The binder covers a long, mostly helical face of a DUF3958 family protein from Enterococcus rivorum. Leucines, isoleucines and aromatic rings run along this surface, interspersed with glutamates, lysines and glutamines.

The target's sequence: MKADREKEEYRFRSMITRAQEDQELNKRRQRNLQEQQEEIYIVAQKEQQLYAETISYAEEGERGYFQESMDESQWLSRKIQEELSKQQEALQGGYRNLMKQEEELLFQRQKRWQGEESNES

The starting design, a 90-residue minibinder that lays two helices across that face: MSEILDYIKQLVAIKKAPLEQLEFLKIVIKIYKEIKKIKKENKDSPDPKDRKIEKKLKKELKKEIKKQKKVLKEARKELKEALSKIKNDD

Folding the sequences together gives this model.
């Protein structure tokens, strides 16, 4: 009886701690992904600025190439941002699920304690 | 472990094409600026020596653009392949 309660309490504490650790890991991944999104955006903006400057100097024969290359760069940048945005949404959903998981564990643990207090009275 | 290494490789590949393109454009802009400077300085007072330099710079520019077309095409191919791997792992 006493050993069973201690074992069950350690089980709840372990699962709650794991859920909290997974939440922190998820938050770190979200921050890292956001930093990557910001870096890629800055590089893409600089790239477009350099393309515009190059086109302004280019003679007619070269201008078409740089314009087509600039357009492809814009398309690729959009695809990259779309994929990173999908990953951000997935991480946010995962975080919400981890919070629900912790909340359920805390509720079940509290419910168990209330049952034990009733028996001890 | 292998999943984390694949993600890192995909992120590196995503950045490679834009970073290489920045370096190429900086080189090309520098050459264009030198050509423009020579044309401006020689507008009223043509110098045969400067005309020869301008011709050399235009040749260098064409050679650099041709070289970079091949390099950029390959870098963009790698980027598109990396983006495809991210979608398929979903």
């Amino acid at each position: 009886m006493k050993a069973d309660r201690e074992k069950e309490e350690y089980r709840f504490r372990s699962m709650i701690t794991r859920a909290q650790e997974d939440q922190e890991l998820n938050k770190r991944r979200q921050r890292n992904l956001q930093e990557q999104q910001e870096e890629i955006y800055i590089v893409a903006q600089k790239e477009q600025q350099l393309y515009a400057e190059t086109i302004s100097y280019a003679e007619e024969g070269e201008r078409g190439y740089f314009q087509e290359s600039m357009d492809e760069s814009q398309w690729l940048s959009r695809k990259i941002q779309e994929e990173l945005s999908k990953q951000q949404e997935a991480l946010q959903g995962g975080y919400r699920n981890l919070m629900k998981q912790e909340e359920e564990l805390l509720f079940q643990r509290q419910k168990r304690w209330q049952g034990e207090e009733s028996n001890e009275s | 472990m292998s999943e984390i290494l694949d993600y890192i490789k995909q992120l590196v590949a995503i950045k490679k094409a834009p970073l290489e393109q920045l370096e190429f454009l900086k080189i090309v802009i520098k050459i264009y600026k030198e050509i423009k400077k020579i044309k401006k300085e020689n507008k009223d007072s043509p110098d045969p020596k400067d005309r020869k330099i301008e011709k050399k710079l235009k040749k260098e520019l064409k050679k650099e653009i041709k070289k970079q077309k091949k390099v950029l095409k390959e870098a963009r191919k790698e980027l598109k392949e990396a983006l495809s791997k991210i979608k398929n792992d979903d």

Structures and outcomes alike are computed: a model's prediction, not a laboratory measurement, decides each verdict. Every step makes its swaps in the working design, the best binder so far, and is compared with it.

What happens with p.Ile4Gln and p.Gln21Glu? The binder becomes more likely to bind, by the model, and both swaps enter the working design. Position 4, in the first helix, has no steady target contact either way. Further along, Glu21 keeps the hydrogen bond to the target's Tyr51, but gives up the one to Glu47 and brings a like charge near it. These contacts do not explain the gain.

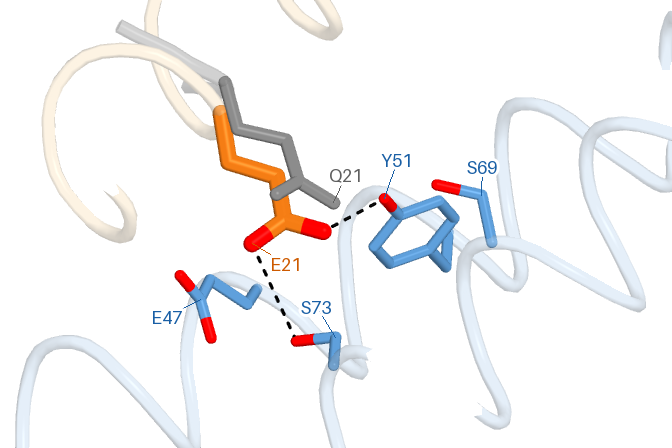
The swap p.Gln21Glu near the target's Glu47 and Tyr51, with the old side chain gray, the new one orange and target residues blue. Each close-up shows one of several predicted models, with close polar atoms joined by dashes; the description keeps to bonds found in a majority of the models.

How do p.Ile65Met and p.Lys87Ala fare in the second helix? The prediction hardly moves, so neither is kept. Methionine rests against the target's Glu62 and Phe66 as isoleucine does, one greasy side chain standing in for another. Position 87 only grazes the target's Glu83, whether lysine or alanine.

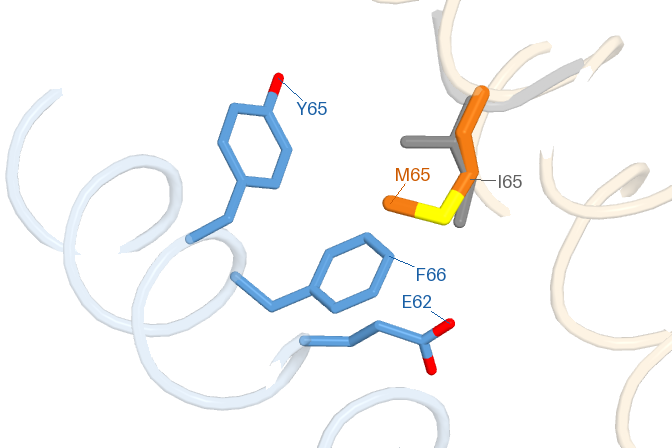
The swap p.Ile65Met beside the target's Glu62, Tyr65 and Phe66.

What about p.Leu22Val with p.Arg76Gln? The model sees about the same chance of binding, and both are dropped. The smaller Val22 still meets the target's Lys46 and Glu47, trading Val43 for Leu50. Gln76 forfeits the arginine's hydrogen bonds to the target's Tyr51 and Ser69 and its salt bridge with Glu72, a surprising loss to absorb.

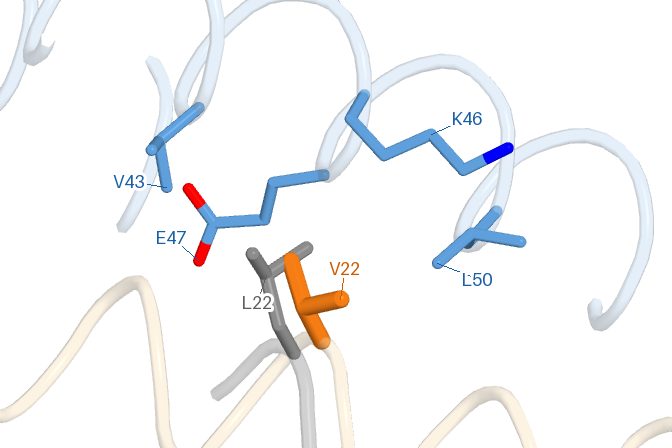
The swap p.Leu22Val among the target's Val43, Lys46, Glu47 and Leu50.

And if p.Arg76Gln comes with p.Lys87Leu? This pair is less likely to bind, by the model, and is discarded. Gln76 retains only a hydrogen bond to the backbone of the target's Ser69, while Leu87 leans on Glu83. The binder's Lys15 also loses its polar links. Since Gln76 is tolerated in the previous step, it cannot simply take the blame.

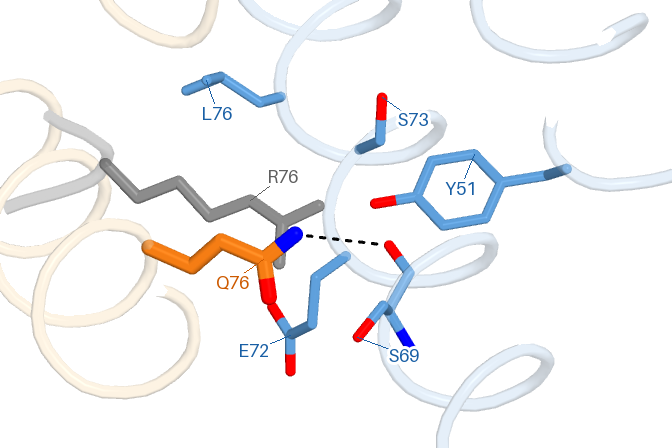
The swap p.Arg76Gln facing the target's Tyr51, Ser69, Glu72 and Leu76.

Where do p.Leu72Ser and p.Ile86Leu lead? By the model, binding is more likely, and both are carried forward. Ser72 gives up faint contacts with the target's Tyr51, Tyr65 and Ser69. Position 86 exchanges packing against the target's Glu83 for a backbone hydrogen bond to Gln87. The binder's Tyr7 also bonds to that glutamine, while its Ile14 and Leu19 reach the target's Ile40 and Val43. Better overall seating may be the reason, though neither swap is tested alone.

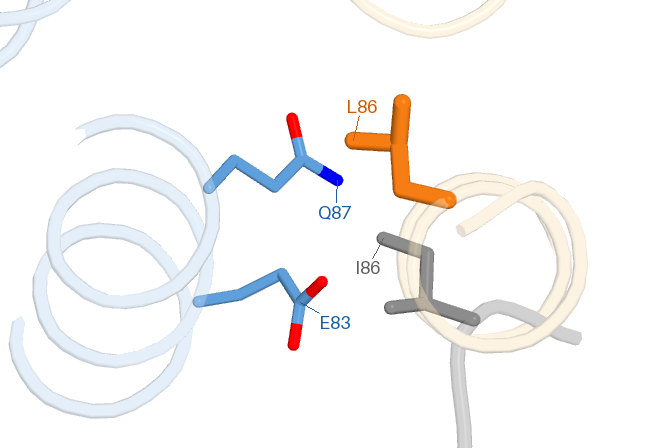
The swap p.Ile86Leu near the target's Glu83 and Gln87.

What comes of p.Tyr7Leu and p.Lys26Ile? Predicted binding stays level, and the working design stands. Leucine has no hydroxyl, and position 7 loses both its hydrogen bond and its packing with the target's Gln87, so that link looks dispensable. Ile26 lies against the target's Leu50, as the lysine does.

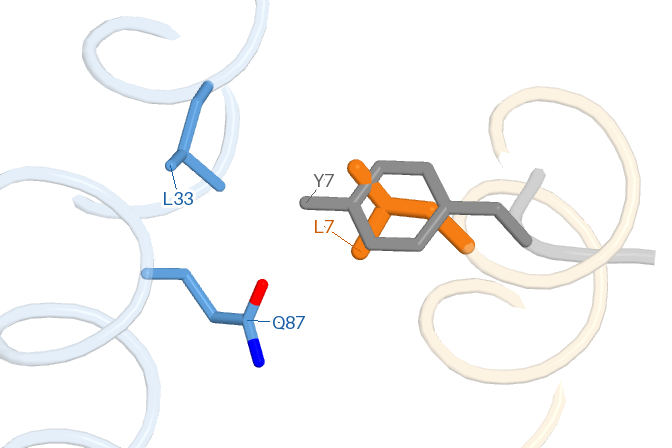
The swap p.Tyr7Leu with the target's Leu33 and Gln87.

How does the model judge p.Gln68Phe and p.Arg76Lys? It finds the binder about as likely to bind, so neither stays. Phe68 settles among the target's aromatic Tyr51, Tyr65 and Phe66, but the binder's Phe24 and Ile65 each lose contact with part of that cluster. Lys76 hydrogen-bonds to the target's Tyr51, Ser69 and Ser73 without bridging to Glu72. Gains and losses may cancel.

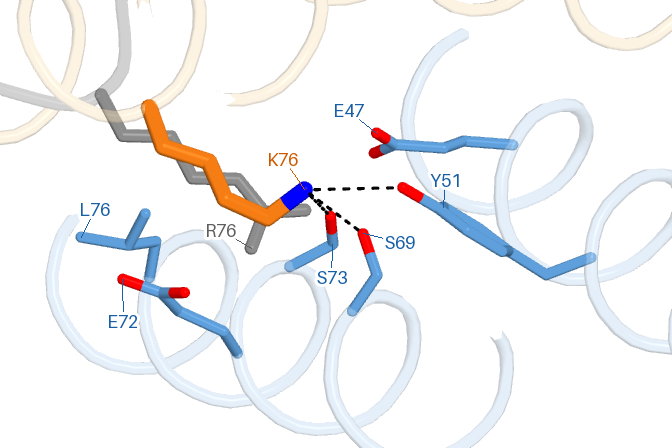
The swap p.Arg76Lys amid the target's Tyr51, Ser69, Glu72 and Ser73.

What do p.Leu79Tyr and p.Leu83Ile do? They leave the design less likely to bind, by the model, and are set aside. Tyr79 covers the target's Leu76 and Ile80, as leucine does. Ile83 holds on to the target's Ile80 but loses Lys79 and Glu83. A bulky ring and a side chain branched near the backbone may together fit this nonpolar patch less well.

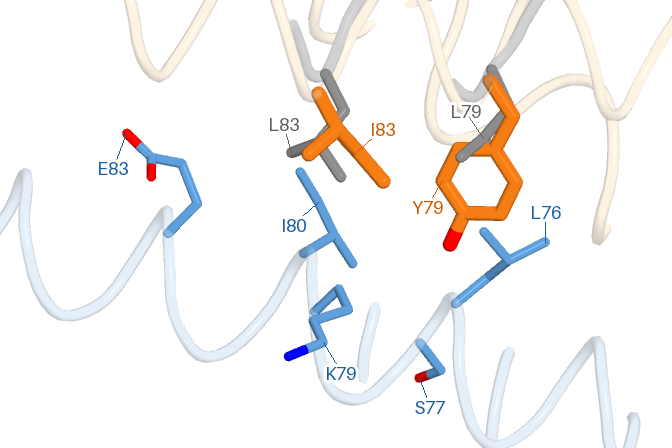
The swaps p.Leu79Tyr and p.Leu83Ile opposite the target's Leu76, Lys79, Ile80 and Glu83.

What follows from p.Lys16Glu and p.Lys40Asp? The modelled odds of binding are much the same, and the lysines remain. Both first-helix positions lack steady target contacts before and after, which probably explains why reversing their charges matters so little.

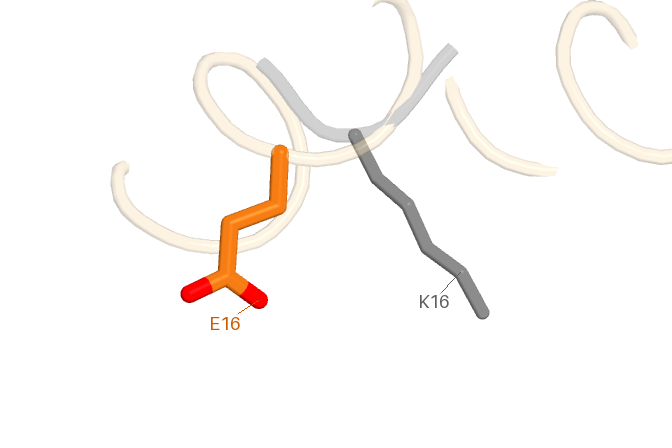
The swap p.Lys16Glu, with no target residue close enough to draw.

What is the effect of p.Lys26Arg with p.Leu83Phe? Binding is less likely in the model, so both are rejected. Arg26 merely brushes the target's Leu50, where lysine makes firmer contact. Phe83 keeps the target's Lys79 and Ile80 but loses Glu83, and the binder's Tyr7, Ile14 and Lys15 shed contacts too. The larger ring may disturb the fit, though the arginine could contribute.

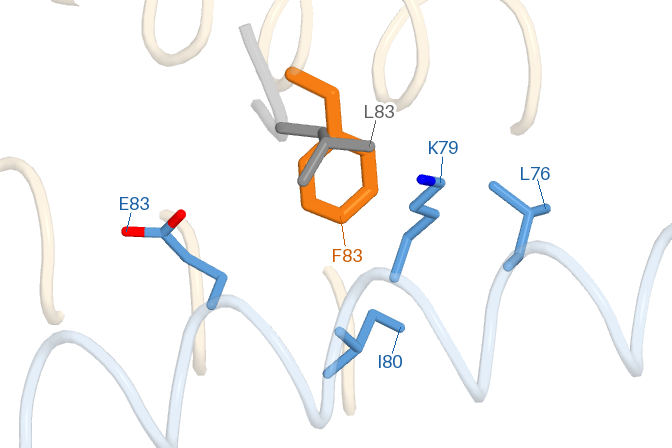
The swap p.Leu83Phe by the target's Lys79, Ile80 and Glu83, with the old binder laid onto the new pose.

How about p.Lys15Leu and p.Asp89Leu? The model registers no real change, and neither is adopted. Lys15 hydrogen-bonds to the target's Gln36 and forms a salt bridge with Glu39; leucine instead nestles against Glu39, Ile40 and Val43. Nonpolar contact apparently can replace the polar links. Position 89 stays clear of the target.

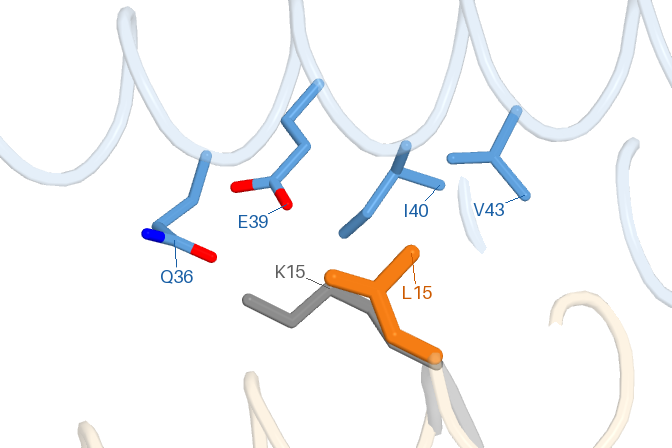
The swap p.Lys15Leu next to the target's Gln36, Glu39, Ile40 and Val43.

What if p.Lys15Leu is paired with p.Pro18Leu? The predicted result is a tie, leaving the working design unchanged. Leu15 makes the same trade, and Leu18 presses on the target's Val43, which proline only skims. Leucine usually suits a helix better than proline, but the binder's Phe24 and Leu25 lose contact with the target's Phe66 and Thr54, possibly offsetting any benefit.

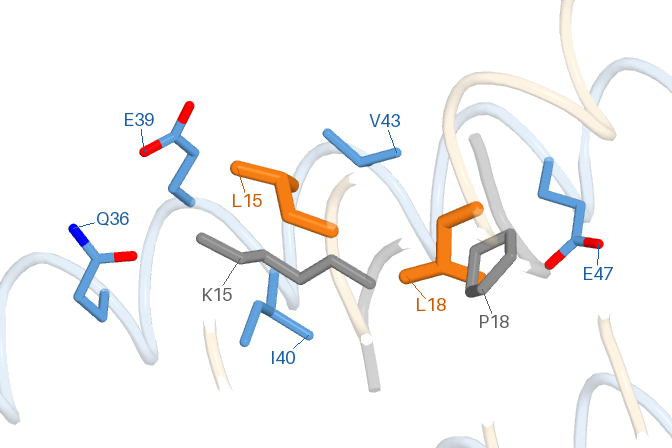
The swaps p.Lys15Leu and p.Pro18Leu along the target's Glu39, Ile40 and Val43.

How does p.Pro18Leu do alongside p.Arg76Lys? The design is neither more nor less likely to bind, by the model, and is not retained. Leu18 again meets the target's Val43. Lys76 preserves hydrogen bonds to the target's Tyr51 and Ser69 without the Glu72 salt bridge, suggesting that this charge pair is optional.

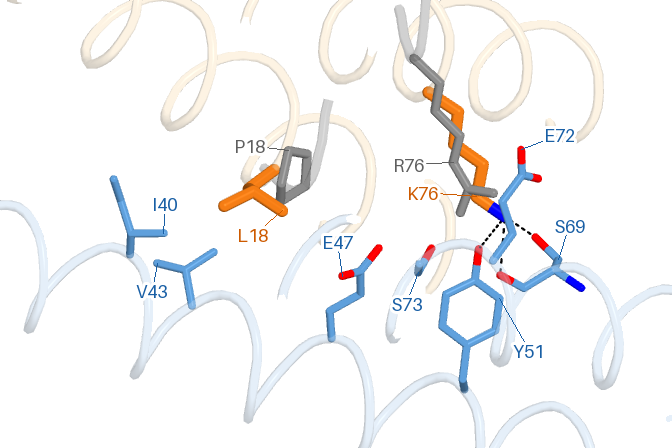
The swaps p.Pro18Leu and p.Arg76Lys with the target's Val43, Tyr51, Ser69 and Glu72.

What results from p.Leu25Phe and p.Leu86Gln? The model rates binding less likely, and both leucines stay. Phe25 touches the same target residues, Leu50, Tyr51 and Thr54, yet the binder shifts position. Gln86 loses the backbone hydrogen bond to the target's Gln87, and the binder's Ile14 leaves the target's Ile40 and Ile80. The ring may be too large for its site, but the two swaps cannot be separated.

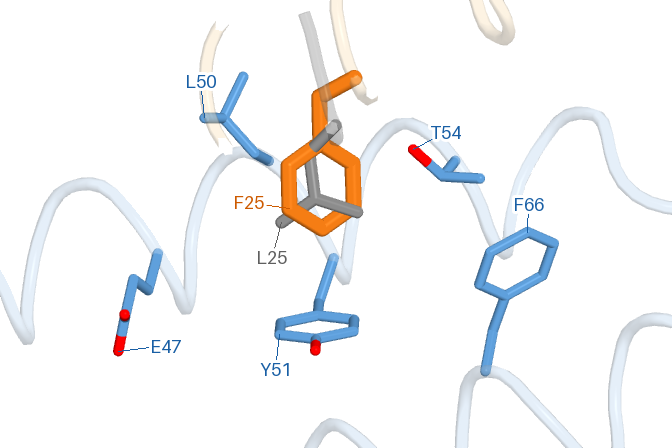
The swap p.Leu25Phe against the target's Leu50, Tyr51 and Thr54.

What does the model make of p.Glu21Lys and p.Leu83Asp? It finds this version far less likely to bind, and the pair is dropped. Lys21 removes the like charge near the target's Glu47 and lies against Glu47 and Tyr51, but loses the hydrogen bond to that tyrosine. Asp83 loses all steady contact with the target's Lys79, Ile80 and Glu83. A short acid is a poor match for an isoleucine and a glutamate, making it a plausible but unproven culprit.

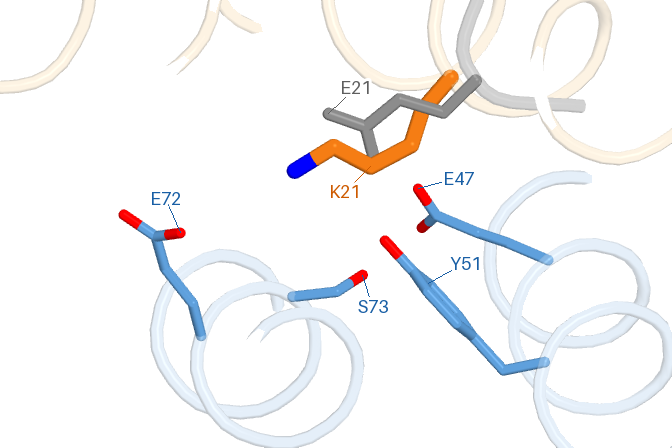
The swap p.Glu21Lys near the target's Glu47 and Tyr51.

Where do p.Leu11Lys and p.Lys58Asp leave things? The chance of binding is about the same in the model, and neither is kept. Lys11 rests on the target's Gln36, which leucine hardly reaches, while Asp58 loses a faint contact with the target's Glu59. The binder shifts and several contacts rearrange without a clear cost.

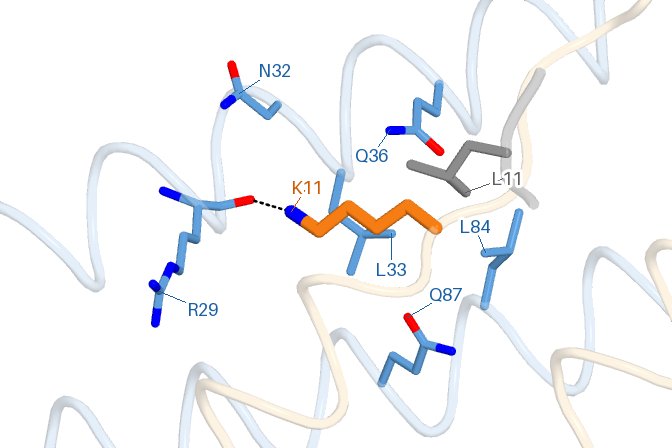
The swap p.Leu11Lys around the target's Leu33, Gln36 and Leu84.

What happens with p.Leu83Ile and p.Asp90Leu? The prediction holds steady, as does the working design. Ile83 again touches only the target's Ile80. At the binder's tip, Leu90 replaces a hydrogen bond to the target's Gln87 with packing and removes a like charge near Glu83. Either that relief compensates for Ile83, or Tyr79 is the larger problem in the earlier pairing.

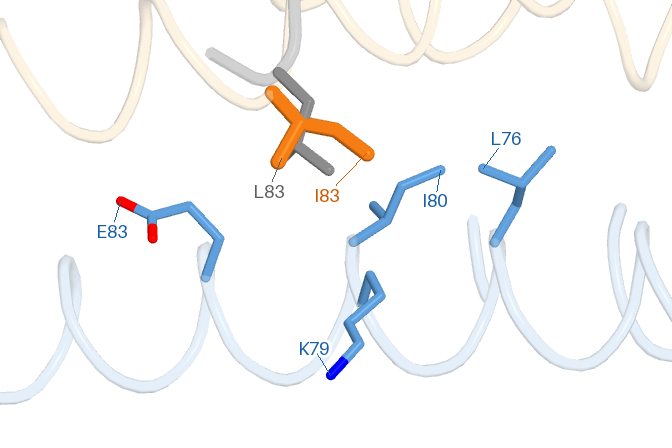
The swap p.Leu83Ile facing the target's Lys79, Ile80 and Glu83.

How do p.Leu19Phe and p.Leu25Met turn out? By the model, they make binding less likely, so both are discarded. Phe19 keeps the target's Val43 and adds Glu39. Met25 holds the target's Leu50 and Tyr51 but loses Thr54. Leucine's compact, branched shape may fill this site better than either methionine or phenylalanine, although each is tried with a second swap.

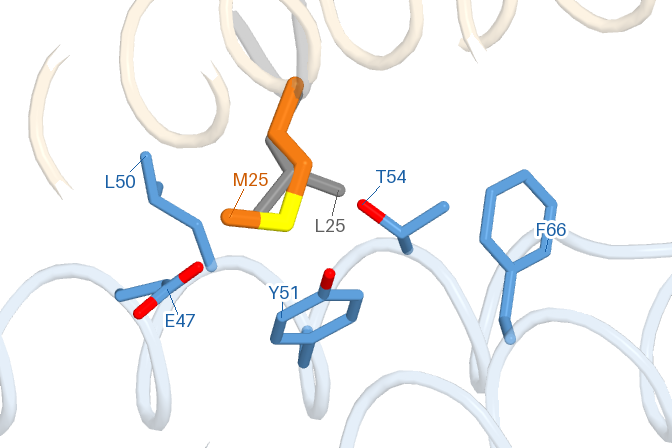
The swap p.Leu25Met among the target's Leu50, Tyr51 and Thr54.

The best design overall carries p.Ile4Gln, p.Gln21Glu, p.Leu72Ser and p.Ile86Leu. It is more likely to bind than the starting design, by the model, and its interface is predicted with confidence.

Its sequence: MSEQLDYIKQLVAIKKAPLEELEFLKIVIKIYKEIKKIKKENKDSPDPKDRKIEKKLKKELKKEIKKQKKVSKEARKELKEALSKLKNDD

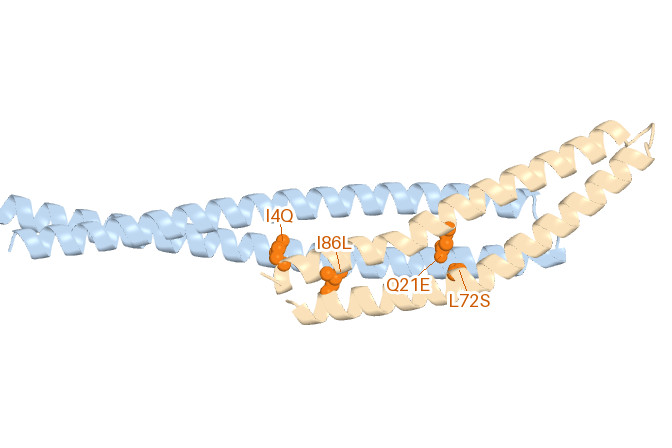
The whole final complex, with the target pale blue, the binder pale orange and side chains that differ from the start as orange spheres.

So what does this target want? The predictions favor moderately sized nonpolar side chains at the heart of the interface: leucine at binder position 25 against the target's Leu50, Tyr51 and Thr54, and leucines at 79 and 83 over its Leu76 and Ile80. Isoleucine or methionine at binder position 65 suits the target's Phe66. The binder's Ile29, Tyr32 and Lys33 cover the target's stretch from Leu50 to Phe66, though they are never varied.

Among polar contacts, the favored design has Glu21 hydrogen-bonding to the target's Tyr51, and arginine at 76 reaching Tyr51 and Ser69, where lysine also serves. It has Leu86 beside the target's Gln87 and a small serine at 72. Binder positions 7, 15, 16 and 40 look forgiving, and extra nonpolar contact at 18 or 68 brings no predicted gain.

The predictions argue against aromatic rings at binder positions 25, 79 and 83, methionine at 25, and above all aspartate at 83 combined with lysine at 21. Because every swap comes with a partner, these preferences for single positions remain inferences.